Q: The target is a bacterial MaoC-like domain-containing protein: MSLPLGPLFTLEHVPTQAEFELFARVSGDDNPIHVDPDFSARTRFGRTVSHGMLIYSFVWAELRRRFPNAVAKRQTLMFPHPTYAGEPIRITATVDSVAGRLATIAVRVARAADDTPVTDATTVLDLGAA

The starting minibinder is: MIELLAELFKKAPGIASRLDMGEDYVTLTRYTEDDGEIIAEEVARIDFKDSDKTALEVLDEYNDEALKELGIDYNQ

In silico complex, binder last:
């Protein structure tokens, strides 16, 4: 199978506070910045913010759906700005390179309203024999 | 090992941080600003060298379990 370079997928999602609370329970990451509005009101953000890994889980879900047999060989995730509940995000994935079975996928997650980056990711996938 | 990843991720509250993951390791770098200067500091590291699973395999399990509980369908 040959994987063409360039655009792979675009997704939009509106994160919710319920998602933050559920992710805190299932992941074990219950940092109050994600789930406690009184605590978060006193931070420089003023409100709760998403876990970075919740946002990446939406990316990973789509990658797993498209490449169910792929194995990640390296991941670098950057979280330059917070993601807030109720504010839509746009996820854009691009195939940057393919070397044999290894595909390098660049993912940018940005606020839909103003294109502020909230997650930048590079994932190297071993696509397997298929 | 999933519990170790969760503890590491608590140190990266989804902002001003970098996660870097290979087969044998996970590192977390925090970026702070002090008087206009960006300071990068590795604040956590997990070594998987003697583990039965790679760091990336444990991360796959972490993500898959979280997605299942969130009700996100990714098996098509």
């Amino acid at each position: 199978m040959s994987l063409p370079l360039g655009p792979l997928f675009t997704l939009e999602h509106v994160p919710t506070q319920a998602e933050f609370e559920l992710f805190a329970r299932v992941s074990g990451d219950d940092n109050p910045i994600h789930v406690d509005p009184d605590f978060s009101a006193r931070t420089r953000f003023g409100r709760t913010v998403s876990h970075g890994m919740l946002i990446y889980s939406f990316v990973w879900a789509e990658l797993r759906r498209r490449f169910p047999n792929a194995v990640a060989k390296r991941q670098t995730l950057m979280f330059p700005h917070p993601t807030y509940a109720g504010e839509p995000i746009r996820i854009t994935a691009t195939v940057d390179s393919v070397a044999g079975r290894l595909a390098t996928i660049a993912v940018r997650v940005a606020r839909a309203a103003d294109d502020t980056p909230v997650t930048d990711a590079t994932t190297v996938l071993d696509l397997g024999a298929a | 090992m999933i519990e170790l990843l969760a503890e590491l991720f608590k140190k990266a509250p989804g902002i001003a941080s970098r996660l870097d993951m290979g087969e044998d390791y996970v590192t977390l770098t925090r970026y702070t600003e002090d008087d206009g200067e960006i300071i990068a500091e590795e604040v956590a590291r997990i070594d998987f060298k003697d583990s039965d699973k790679t760091a990336l395999e444990v991360l796959d399990e972490y993500n898959d379990e979280a997605l299942k509980e969130l009700g996100i369908d990714y098996n098509q």

Where do they meet?

A: The binder's first strand pairs with the target strand running from Gln75 to Phe79. Its second helix lies across target helices bearing Phe23 and Trp60, and its first helix reaches the target loop around Asp29. All structures and binding effects here are computed, not measured.

Q: The first mutant has tyrosine in place of Ile15, a binder loop residue touching target Phe45 and Pro82. Does it retain, exceed or fall short of the starting design's binding?

A: It is predicted to exceed it, and becomes the incumbent. Tyr15 keeps both contacts and adds target Val49 and His81, probably because the ring spans more of these loops.

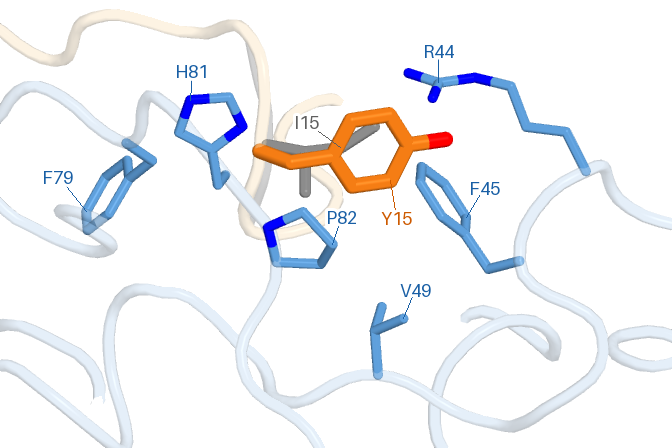
Tyrosine in place of Ile15 near target Phe45, Val49, His81 and Pro82, with the old side chain gray, the new orange and target residues blue. Here and below, any dashes link polar atoms that lie close in one sampled model; the discussion ignores those that don't recur across predictions.

Q: Binder strand residue Gly22 grazes target Lys73 and Arg74. Does glutamate in its place strengthen the hold?

A: No, predicted binding stays about level, so the incumbent stands. Glu22 forms a salt bridge with target Arg74 while binder Asp20 loses its own, apparently an even trade.

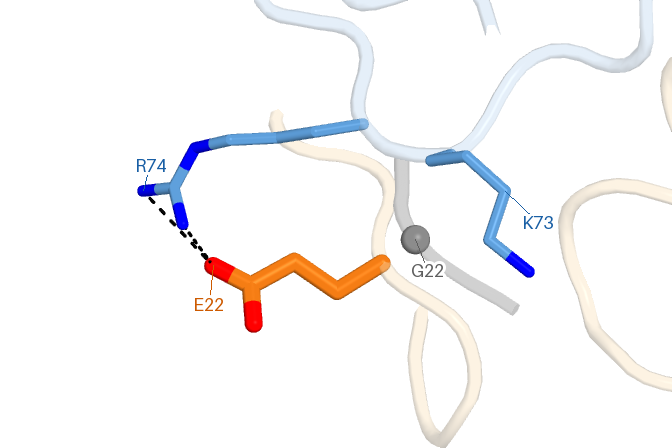
Glutamate in place of Gly22, beside target Lys73 and Arg74.

Q: Does valine in place of Ser17, whose backbone pairs with target Phe79, bring stronger binding?

A: No, modelled binding is far weaker, with no reliable placement of the binder. The hydrogen bond needs no particular side chain, so crowding by the branched valine is one possibility.

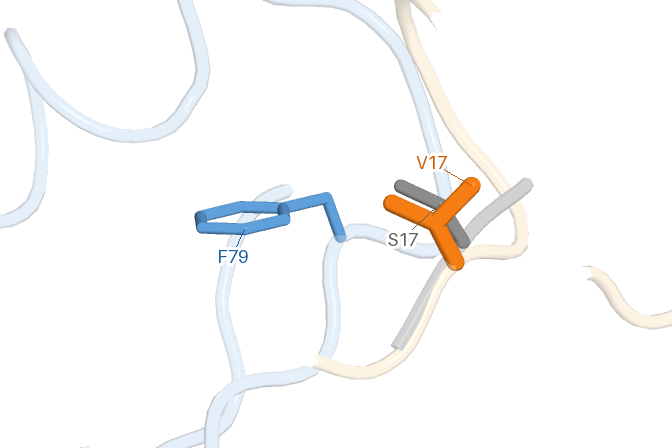
Valine in place of Ser17, beside target Phe79.

Q: Leu70, in the binder's second helix, rests against target Leu22 and Leu54. How does lysine in its place compare?

A: It falls far short of the incumbent in the prediction, and no dependable complex emerges. Burying a charge among leucines is probably costly.

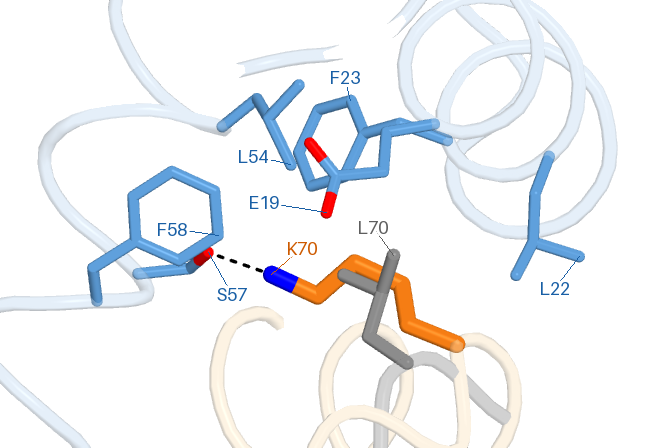
Lysine in place of Leu70, near target Leu22 and Leu54.

Q: Binder Leu19 pairs with the backbone of target Leu77 and touches both it and Phe79. Does tryptophan in its place tighten the grip?

A: No, computed binding weakens. Trp19 keeps those contacts, but binder Tyr15 loses target Val49, suggesting that the bulk disturbs nearby packing.

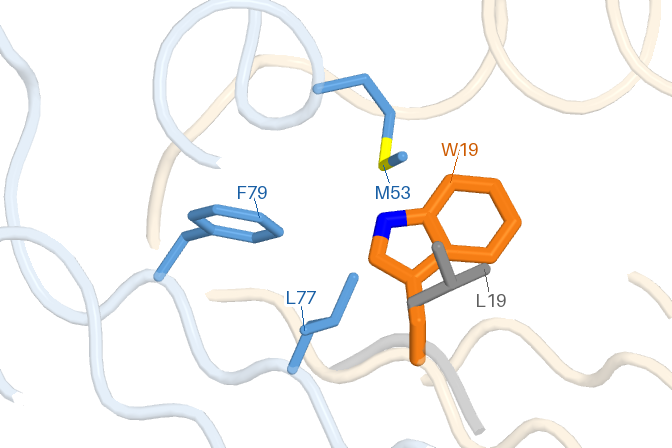
Tryptophan in place of Leu19, near target Met53, Leu77 and Phe79.

Q: Next come tyrosine in place of Glu23, which forms a salt bridge with target Lys73, and histidine in place of Leu67, which touches target Ser57. Is binding stronger?

A: No, it is predicted to weaken, and the binder's placement is uncertain. Either removing the charge or making a helix contact more polar could be responsible.

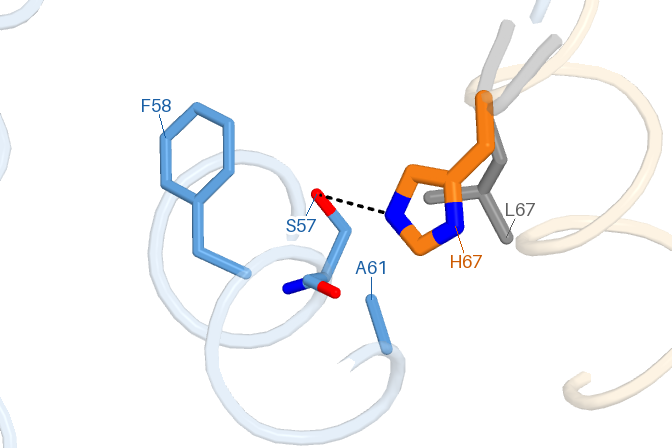
Histidine in place of Leu67, near target Ser57, Phe58 and Ala61.

Q: Binder Asp20 makes a salt bridge to target Arg74 and a hydrogen bond to target Thr76. Where does tryptophan in its place rank?

A: Below the incumbent in predicted binding, without a trustworthy pose. A small carboxylate probably suits these polar partners better than a large, uncharged ring.

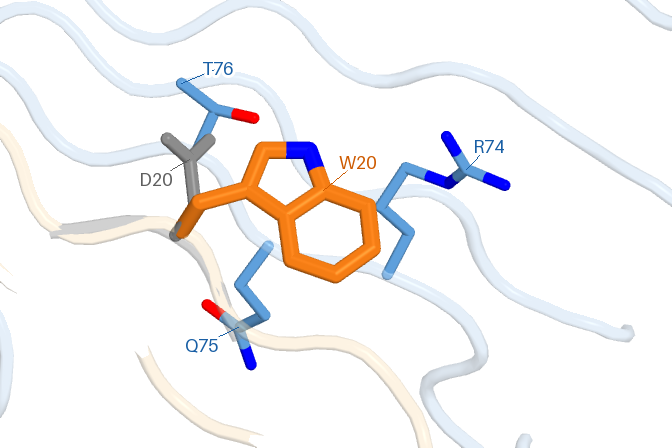
Tryptophan in place of Asp20, near target Arg74 and Thr76.

Q: Does valine in place of Leu56, a second-helix residue lying against target Ala72 through Gln75, strengthen the hold?

A: No, the modelled hold loosens. Val56 retains only target Ala72 and Lys73, and seems too short to reach the rest.

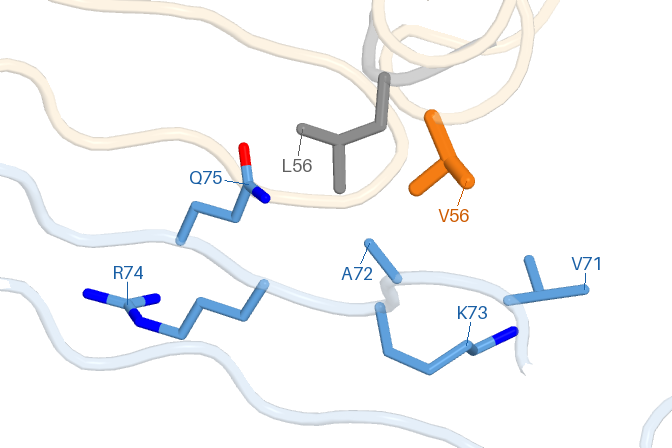
Valine in place of Leu56, along target Ala72 through Gln75.

Q: Take phenylalanine in place of Tyr31, which touches target Met78 from the second strand, with aspartate in place of Glu65, which brushes target Val26. Does stronger binding result?

A: No, computed binding roughly matches the incumbent's, and neither edit is kept. Phe31 still meets target Met78, while Asp65 has no lasting contact. The tyrosine hydroxyl looks dispensable.

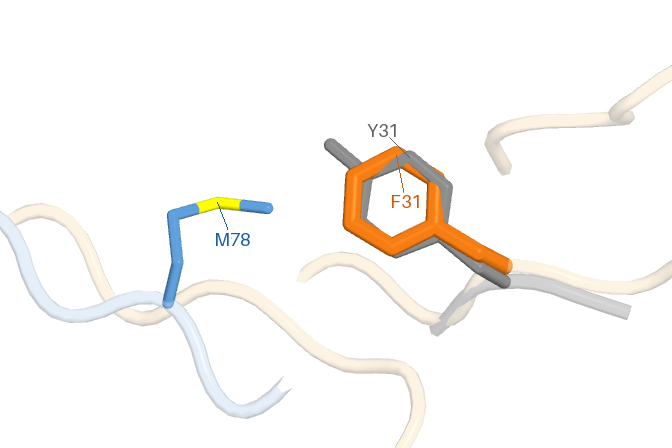
Phenylalanine in place of Tyr31, beside target Met78.

Q: In the incumbent's second helix, Asn63 has no consistent target contact. Does leucine in its place retain, exceed or fall short of current binding?

A: It is expected to exceed it, and this mutant becomes the incumbent. Leu63 nestles against target Met53, Tyr56, Ser57 and Trp60, a largely hydrophobic patch that likely suits it better than an amide. Binder Lys10 loses its salt bridge to target Asp30.

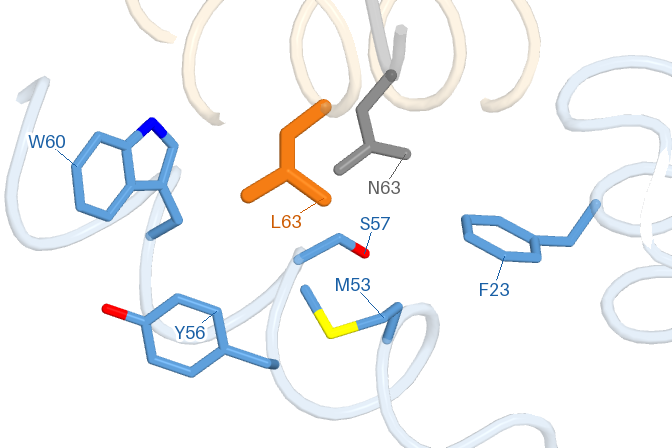
Leucine in place of Asn63, among target Met53, Tyr56, Ser57 and Trp60.

Q: Does tyrosine in place of Leu19, which now touches only target Leu77, improve the hold?

A: No, predicted binding is far weaker. Tyr19 adds target Phe79, but the binder shifts. Despite new contacts elsewhere, its Tyr15 loses target Val49 and His81, and its Lys10 loses target Asp29. An aromatic ring again seems too bulky here.

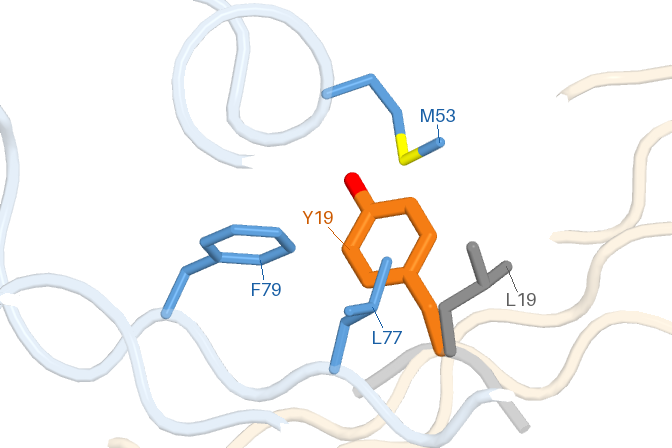
Tyrosine in place of Leu19, near target Met53, Leu77 and Phe79.

Q: Does glutamine in place of Gly22, which skims target Lys73 and Arg74, bring stronger binding?

A: No, modelled binding is about equal, so glycine stays. Gln22 hydrogen-bonds to target Arg74, but binder Asp20 and Tyr25 lose their bonds to it, which may cancel the gain.

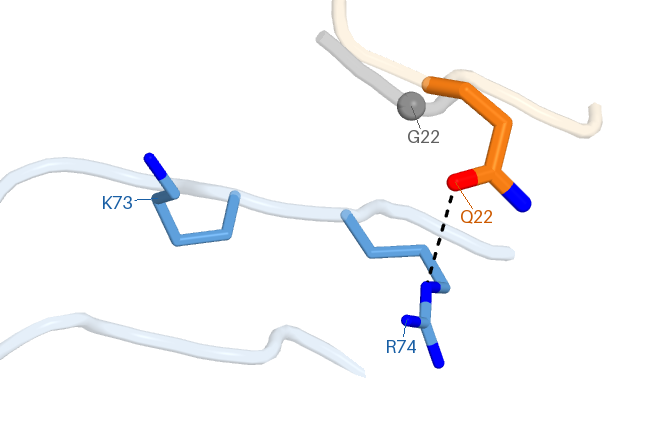
Glutamine in place of Gly22, beside target Lys73 and Arg74.

Q: Binder loop residue Pro13 lightly touches target His34, Val49 and Ser50. How does methionine in its place compare?

A: It roughly retains the incumbent's predicted binding and is not adopted. Met13 only brushes those residues and target Asn31, probably too lightly to matter.

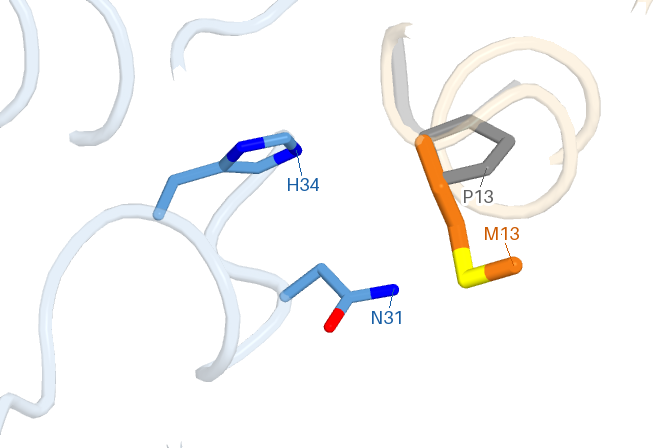
Methionine in place of Pro13, near target Asn31 and His34.

Q: Consider isoleucine in place of Leu19, against target Leu77, with glutamate in place of Gly22, at the edge of target Lys73 and Arg74. Does the pair strengthen the hold?

A: Yes, computed binding strengthens, and both edits join the incumbent. Ile19 keeps the backbone bond but moves its packing to target Phe79, while Glu22 leans on target Arg74. Binder Leu56 gains target Gln75 and binder Leu59 gains target Trp60, though binder Asp20 and Tyr25 lose their bonds to the arginine. Glu22 alone is neutral in an earlier background, which points toward isoleucine's shape without isolating it.

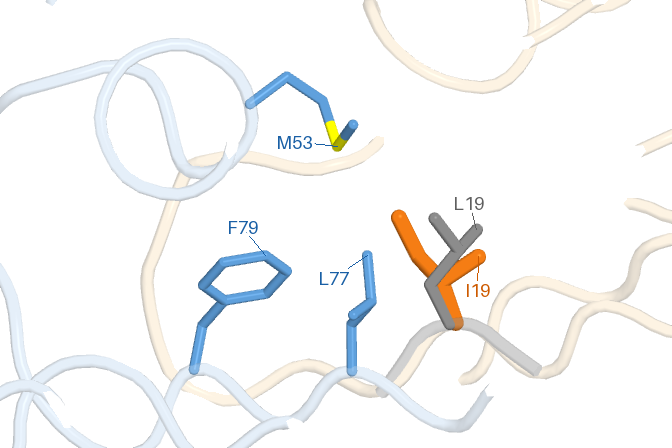
Isoleucine in place of Leu19, near target Met53, Leu77 and Phe79.

Q: What about threonine in place of Pro13, still grazing the target's loops, with valine in place of Ile19, which touches target Phe79? Is binding stronger?

A: No, it is predicted to be far weaker. Thr13 skims target Asn31 and Ile33, Val19 switches its packing to target Leu77, and binder Tyr15 loses target Val49. Valine may underfill the space, or losing proline may loosen the loop; the effects cannot be separated.

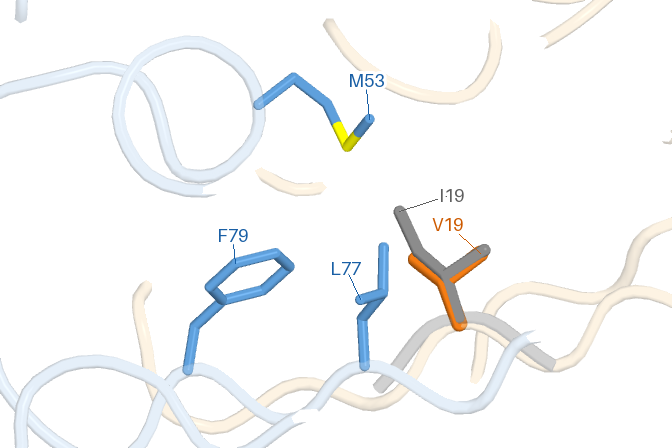
Valine in place of Ile19, near target Met53, Leu77 and Phe79.

Q: With arginine in place of Lys10, which touches target Asp29, and phenylalanine in place of Leu59, which touches target Trp60, does binding hold, rise or fall?

A: It holds about level in the prediction, so the incumbent stays. Arg10 adds a salt bridge to target Asp30 and a backbone hydrogen bond to target Asn31. Phe59 adds target Met53, Tyr56 and Gln75. Binder Ile19 and Tyr62 lose target Phe79 and Phe23 respectively, perhaps offsetting those gains.

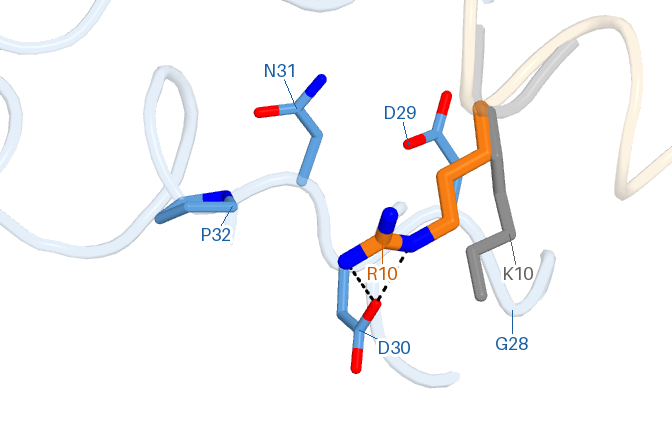
Arginine in place of Lys10, near target Asp29, Asp30 and Asn31.

Q: Which design is best overall?

A: The one carrying Tyr15, Ile19, Glu22 and Leu63, predicted to bind far better than the start, with a confidently modelled interface: MIELLAELFKKAPGYASRIDMEEDYVTLTRYTEDDGEIIAEEVARIDFKDSDKTALEVLDEYLDEALKELGIDYNQ

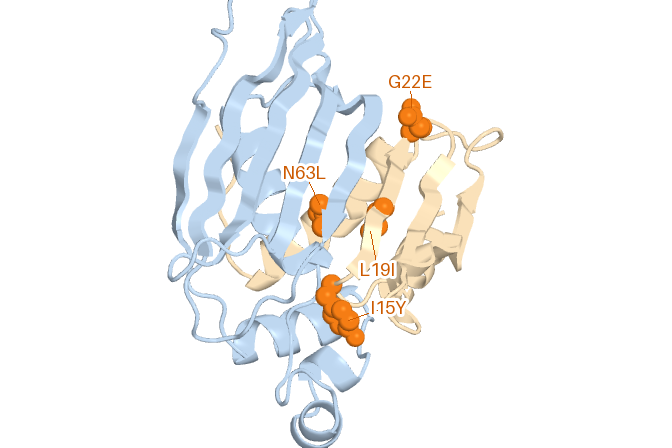
The final complex, with the target pale blue, the binder pale orange and side chains that differ from the start as orange spheres.

Q: What does this target want from a binder?

A: The predictions favor a binder strand whose backbone, at positions 16, 17, 19 and 21, pairs with target Phe79, Leu77 and Gln75. Around it they favor tyrosine at binder position 15 against the target's loops, serine at 17, a medium aliphatic side chain at 19 and aspartate at 20. On the binder's second helix, they favor leucine at 56 for reach, and at 63 and 70 for hydrophobic packing.

They disfavor large rings at 19 or 20, valine at 17 or 56, and lysine at 70. Extra contacts appear to bring little when they displace existing ones, as happens around target Arg74.